# Substitutions in a minibinder against a Bacteroides RNA 2',3'-cyclic phosphodiesterase

Our target was the RNA 2',3'-cyclic phosphodiesterase from Bacteroides.

Target sequence: MRIYIGVDLPAYVKQSLFESQLQMKKLGLKGSWKPMEYLHITLEFLGETADESIPVLAKIIDKIALENKAFRLHIDRLGAFPSFPRAHTLWAGVGGSVNKLFELWACIHEELEKNGFVLQKSPFKPHISLLSRPKELVDLSSFSLKRPGQFTISEVIIFESKQVDGKRIYPALHRARLKM

Starting minibinder: GYSFEYLFSKGLEFLEKKDPPKAHEFAYMAKEYLKKHGMSKELSEEVDKIGDKMDDQYDDEELSKKFQ

Backbone model:
Amino acid sequence: MRIYIGVDLPAYVKQSLFESQLQMKKLGLKGSWKPMEYLHITLEFLGETADESIPVLAKIIDKIALENKAFRLHIDRLGAFPSFPRAHTLWAGVGGSVNKLFELWACIHEELEKNGFVLQKSPFKPHISLLSRPKELVDLSSFSLKRPGQFTISEVIIFESKQVDGKRIYPALHRARLKM
Amino acid sequence: GYSFEYLFSKGLEFLEKKDPPKAHEFAYMAKEYLKKHGMSKELSEEVDKIGDKMDDQYDDEELSKKFQ
């Protein structure tokens, strides 16, 4: 199974981001839009992972969740990878308790390495992917993401990434609740 | 400068070499070449196929990480 670990967003945040996606579509921006239901922040991408490792992974994530408190974020600015002129990915950034998000990521990253998972070496750059492979870039200089206010990160989720009927879906395999 | 044919072929080459960032870079340059020279929409659609093949081989979370 292709596995990643992430945090989900409350429905009202997803709705707000979806409205921003619609505004960008109205400006003429085209490409592969992330479906509203799958808007999230990725903490770790594990790639192809043996089915037998999922119970071990779930136990690790449960332990980490017990050691980390829930925290608040807010939606920040629109960004791009690698850059706006050459964007492959347009994303929403996050602010607020970003140090807690980095701490959660670091706990997960270190514990997974200790347990023999092979992880990507790139820096953690928290973001919410909105659009992949823009076909024709438009002027976004006057565009701003809608800001739905603060929201609470309260769970860590193990997602499967799978392709069904030409579409990529991300079913949740496990949810671990952070401390209150 | 590089010709369109060179840029397009390098995009395909780097996709075969499993290097999405370089494949994307050459696809971007091929698209900019077509815009600069007022060349056809059909050629632009051929360049789009590099990205389509990339989506078949990689999920978007994997690609997002590679483009950081």
């Amino acid at each position: 199974m292709r596995i990643y670990i992430g945090v989900d967003l409350p429905a009202y945040v997803k709705q707000s981001l979806f409205e921003s996606q619609l505004q960008m579509k109205k400006l003429g921006l085209k490409g592969s839009w992330k479906p509203m239901e799958y808007l999230h922040i990725t903490l770790e991408f594990l790639g192809e992972t043996a089915d037998e490792s999922i119970p071990v992974l779930a136990k690790i994530i449960d332990k980490i969740a017990l050691e980390n408190k829930a925290f608040r974020l807010h939606i920040d600015r629109l960004g791009a990878f690698p850059s706006f002129p050459r964007a492959h990915t347009l994303w929403a950034g996050v602010g607020g308790s970003v140090n807690k998000l980095f701490e959660l990521w670091a706990c997960i990253h270190e514990e997974l390495e200790k347990n023999g998972f092979v992880l990507q070496k790139s820096p953690f750059k928290p973001h919410i992917s909105l659009l992949s492979r823009p076909k024709e870039l438009v002027d976004l200089s006057s565009f701003s993401l809608k800001r739905p206010g603060q929201f609470t990160i309260s769970e860590v989720i193990i997602f499967e990434s799978k392709q069904v009927d030409g579409k990529r879906i991300y079913p949740a395999l496990h949810r671990a609740r952070l401390k209150m | 400068g590089y010709s369109f044919e060179y840029l397009f072929s390098k995009g395909l080459e780097f996709l075969e070499k499993k290097d999405p960032p370089k494949a994307h870079e050459f696809a971007y340059m091929a698209k900019e070449y077509l815009k600069k020279h007022g060349m056809s929409k059909e050629l632009s659609e051929e360049v789009d196929k590099i990205g389509d093949k990339m989506d078949d081989q990689y999920d978007d979370e994997e690609l997002s990480k590679k483009f950081q």

Every binding outcome here was judged from the interface of a predicted structure, so structures and outcomes alike were computed, not measured.

## Trial 1: D48S and E62F

Were the binder to take on D48S and E62F, the predicted result would be a loss of binding. Binder E62 had formed a salt bridge with target R2 and rested against F45, while D48 only grazed target R133 and K135. The variant could not be placed reliably. Losing the bridge may have mattered, but the substitutions were not separated. The starting design remained the template, our best design so far.

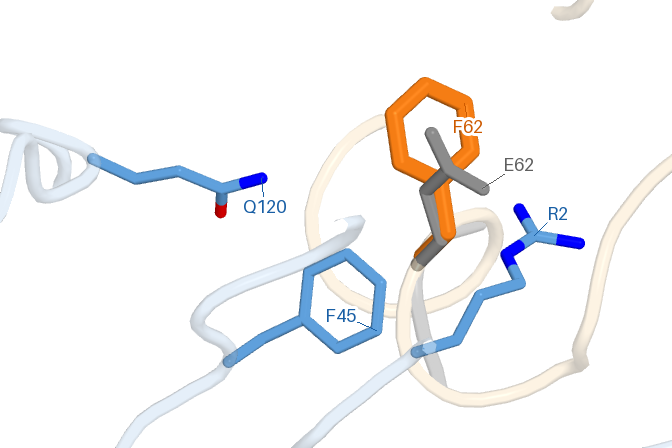
E62F near target R2, F45 and Q120, with the old side chain gray, the new one orange and target residues blue. These views use one predicted model apiece and draw its polar contacts as dashes; some don't hold up in repeat predictions, and the text doesn't count them.

## Trial 2: H24N

Our calculations indicated that H24N favored complex formation. In binder helix 2, asparagine kept histidine's hydrogen bond to the backbone of target R86 but gave up contact with H88. Meanwhile, binder Y28 gained a hydrogen bond to the target's A87 backbone and contact with A87 and L137. Perhaps the smaller side chain let the helix settle against the target. H24N entered the template.

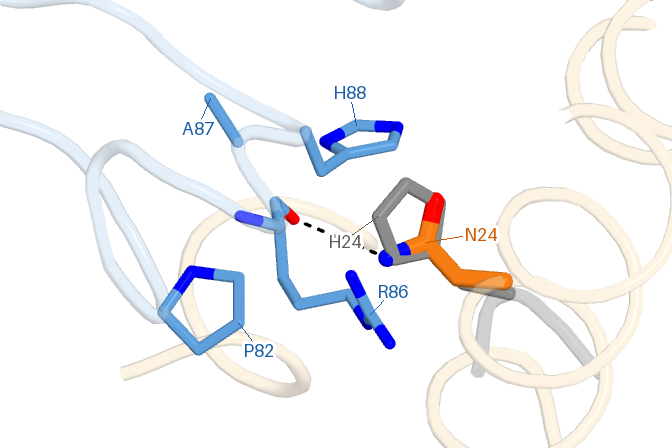
H24N beside target R86, A87 and H88.

## Trial 3: E25T and D55E

The way I read the prediction, E25T with D55E was a large loss for binding. Binder E25 and D55 had formed salt bridges with target R86 and R133, respectively, and no trustworthy arrangement emerged without them. Threonine removed a charge and glutamate lengthened a side chain; either could have been responsible. We kept the template.

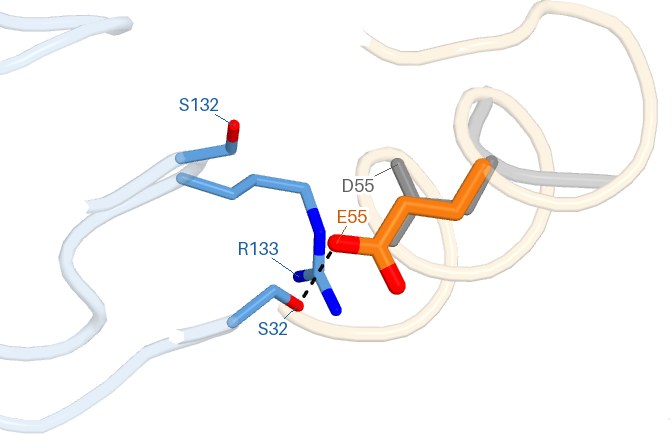
D55E near target S132 and R133.

## Trial 4: N24Y and F67N

Together, N24Y and F67N were expected to weaken binding greatly. Binder N24 had bonded to the target's R86 backbone, and F67, in helix 4, had lain against target F81, P82 and H88. The new complex was too uncertain to interpret. Crowding at 24 and lost hydrophobic contact at 67 were both plausible, and neither substitution was kept.

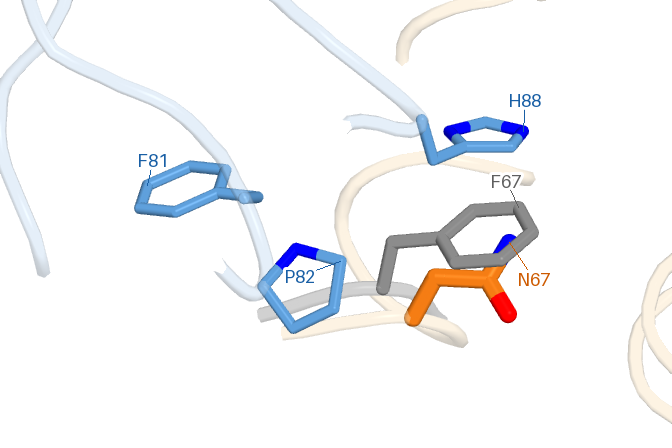
F67N beside target F81, P82 and H88.

## Trial 5: F67Y

Were the binder to take on F67Y alone, the modelled result would be a severe loss of binding. Tyrosine added just a hydroxyl to the ring that had met target F81, P82 and H88, yet no dependable binding position remained. I inferred that this patch had little tolerance for extra length or polarity. The template stood.

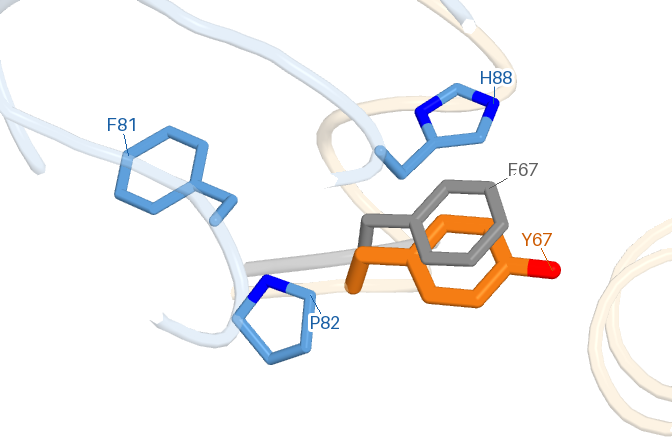
F67Y with target F81, P82 and H88.

## Trial 6: E32R

Our calculations indicated that E32R strongly disfavored complex formation. Binder E32, in helix 2, had paired with target R86, whereas arginine, sharing that residue's charge, found no stable partner. Binder Y28 also lost its hold on target A87, although it picked up P85. E32 stayed.

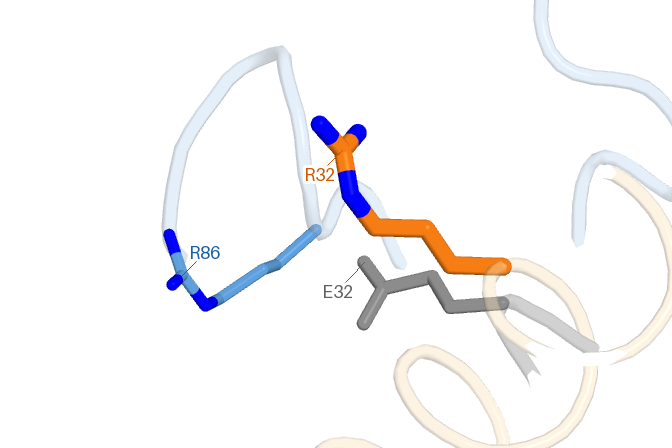
E32R near target R86.

## Trial 7: E32Q

As I saw the model, E32Q was a major loss for binding. Neutral glutamine also failed to engage target R86, and binder Y28 let go of target A87 and L137. A new salt bridge from binder D52 to target K135 did not compensate. Both replacements therefore suggested that the negative charge at 32 helped anchor helix 2. The template was unchanged.

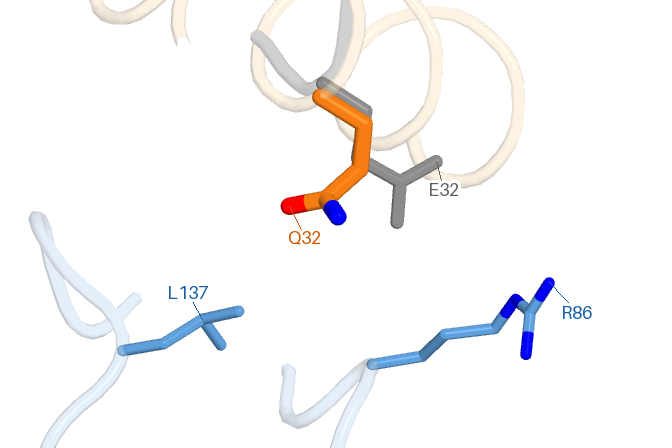
E32Q with target R86 and L137.

## Trial 8: Y28W

Y28W was expected to improve binding. Like tyrosine, tryptophan touched target R86 and L137 and bonded to the A87 backbone. It gave up packing against A87 but reached P134 and E136, so the larger ring probably bridged the two target loops better. Farther away, binder K65 gained a hydrogen bond to target S122. We carried Y28W forward.

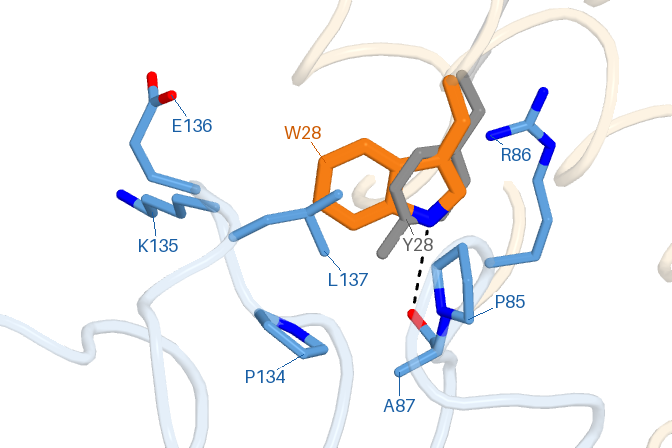
Y28W among target R86, A87, P134, E136 and L137.

## Trial 9: F8Y and F67M

Were the binder to take on F8Y and F67M, the computed result would be better binding. Position 8, in helix 1, had no lasting target contact with either side chain. M67 kept phenylalanine's contacts with target F81 and H88 but lost P82. Flexible, nonpolar methionine may have fitted more comfortably, though I could not assign it the credit. Both joined the template.

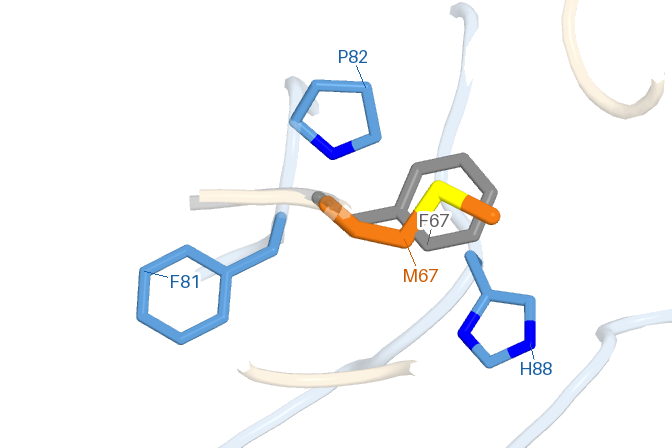
F67M beside target F81, P82 and H88.

## Trial 10: G11A and E42K

Our calculations indicated that G11A with E42K was roughly neutral toward complex formation. These positions, in binder helices 1 and 3, made no consistent target contact before or after, which probably explained the indifference. Neither was adopted.

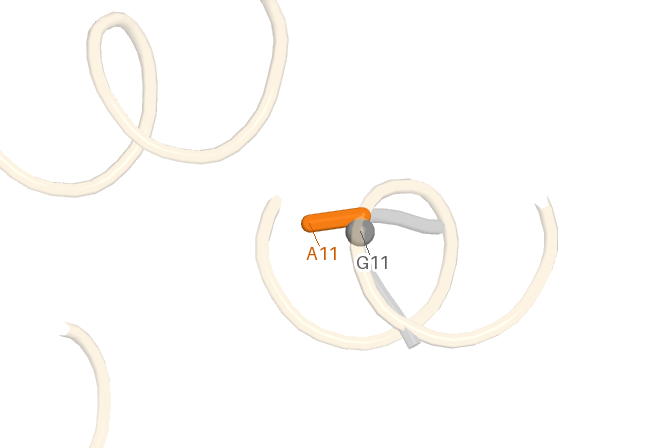
G11A, with no target residue close enough to be drawn.

## Trial 11: D55I and E61R

My reading of the prediction was that D55I with E61R was a loss for binding. Isoleucine still touched target R133 but could not form a salt bridge. R61 kept glutamate's hydrogen bonds to target H40 and T42, but replaced an attraction to K34 with a nearby like charge. Binder D60 also lost its hydrogen bond to target Y170. Either charge change could have hurt, and the template stood.

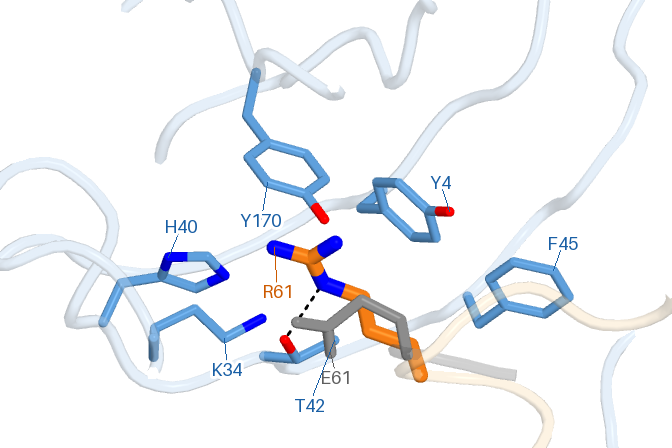
E61R among target K34, H40, T42, F45 and Y170.

## Trial 12: M29L and M67I

M29L with M67I was expected to weaken binding. Binder position 29 only brushed target R86 in either form. I67 kept contact with target H88 but traded F81 for P82. Its branched shape may have suited the patch less well, although M29L could also have contributed. We retained both methionines.

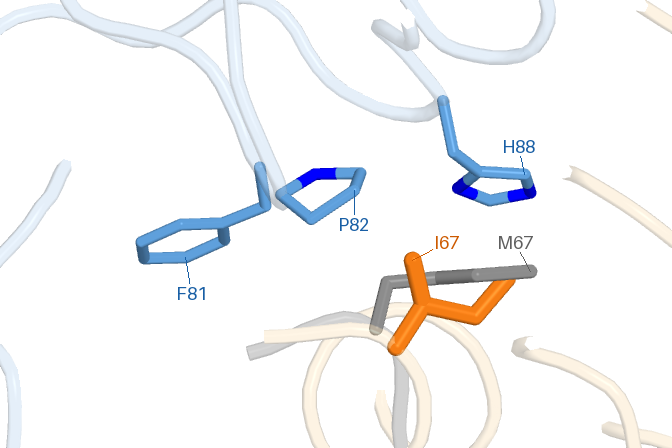
M67I beside target F81, P82 and H88.

## Trial 13: A27I and D48E

Were the binder to take on A27I and D48E, the prediction would be improved binding. Position 27 stayed clear of the target. In helix 3, the longer E48 formed a salt bridge with target R133, which aspartate had only skimmed. Binder K31 exchanged its salt bridge with target E136 for a hydrogen bond to the P134 backbone. Glutamate's reach was a plausible explanation, but was not tested alone. Both entered the template.

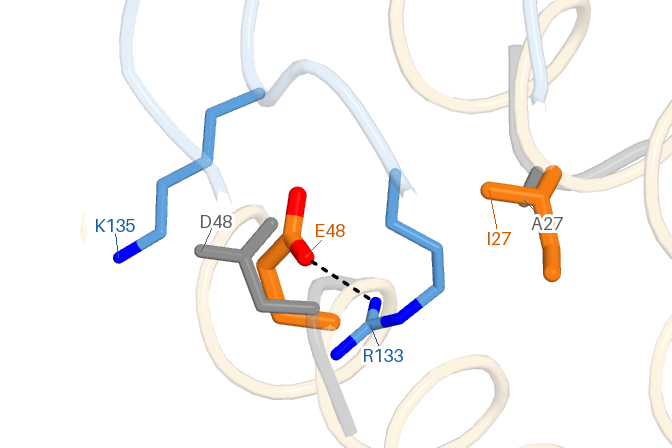
D48E and A27I, with target R133 and K135.

## Trial 14: D55N

Our calculations indicated that D55N disfavored complex formation. Asparagine still lay against target R133 but lost the salt bridge, and binder D60 lost its hydrogen bond to target Y170, as in the D55I variant. Because the shape hardly changed, I inferred that charge mattered here. D55 stayed.

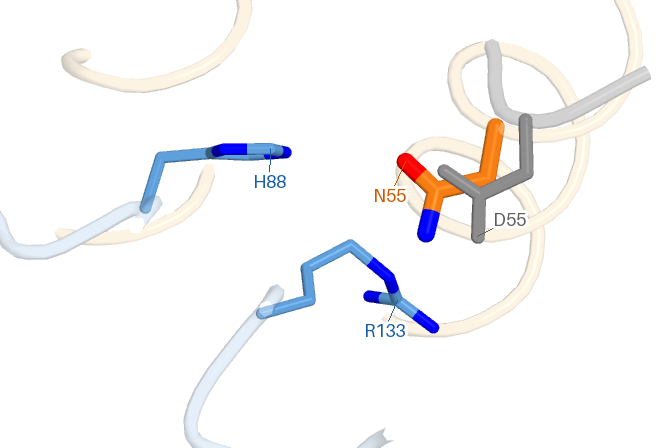
D55N near target H88 and R133.

## Trial 15: G51S and E61D

To my eye, the model made G51S with E61D a heavy loss for binding. The shorter D61 formed hydrogen bonds with target H40 and T42 but lost the salt bridge to K34. S51 pressed against target R133, which glycine had scarcely met, and binder E48 lost its bridge to that arginine. Either disruption might have been responsible, and we kept the template.

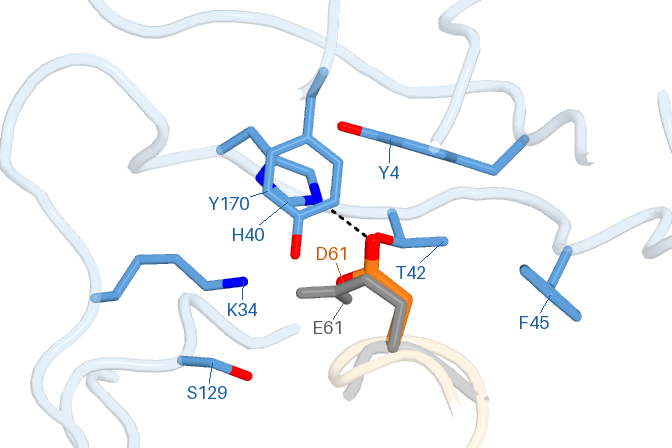
E61D among target K34, H40 and T42.

## The overall best design

The best design came from trial 13 and carried F8Y, H24N, A27I, Y28W, D48E and F67M. It was predicted to bind far better than the start, with a confidently modelled interface.

Final sequence: GYSFEYLYSKGLEFLEKKDPPKANEFIWMAKEYLKKHGMSKELSEEVEKIGDKMDDQYDDEELSKKMQ

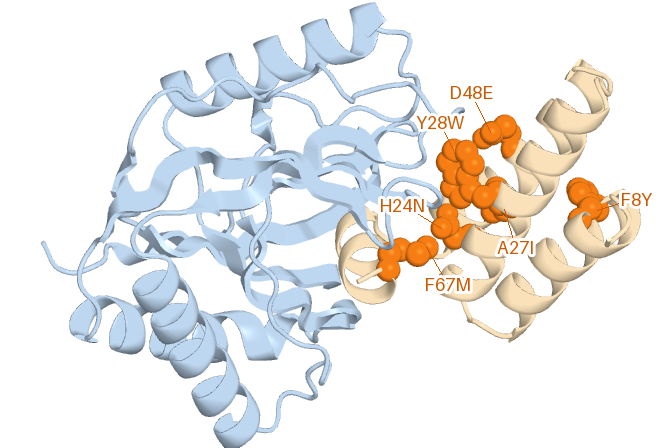
The whole final complex, with the target pale blue, the binder pale orange and side chains that differ from the start as orange spheres.

## What this target wanted

The predictions favored acidic binder side chains facing the target's basic residues: E32 at R86, E48, D52 and D55 at R133, D59 and E62 at R2, and D60 and E61 at K34. Single substitutions supported the charges at 32 and 55; positions 48, 61 and 62 changed only in pairs, and 52, 59 and 60 went untested.

They also favored a compact hydrogen-bonding asparagine at binder position 24, a broad tryptophan at 28 between the target's loops, and a nonpolar side chain at 67 against target F81 and H88, with methionine in the best design. On this computed evidence, I would avoid neutralizing or reversing the interface acids or putting tyrosine at 67, and I would be wary of shortening E61 or enlarging G51.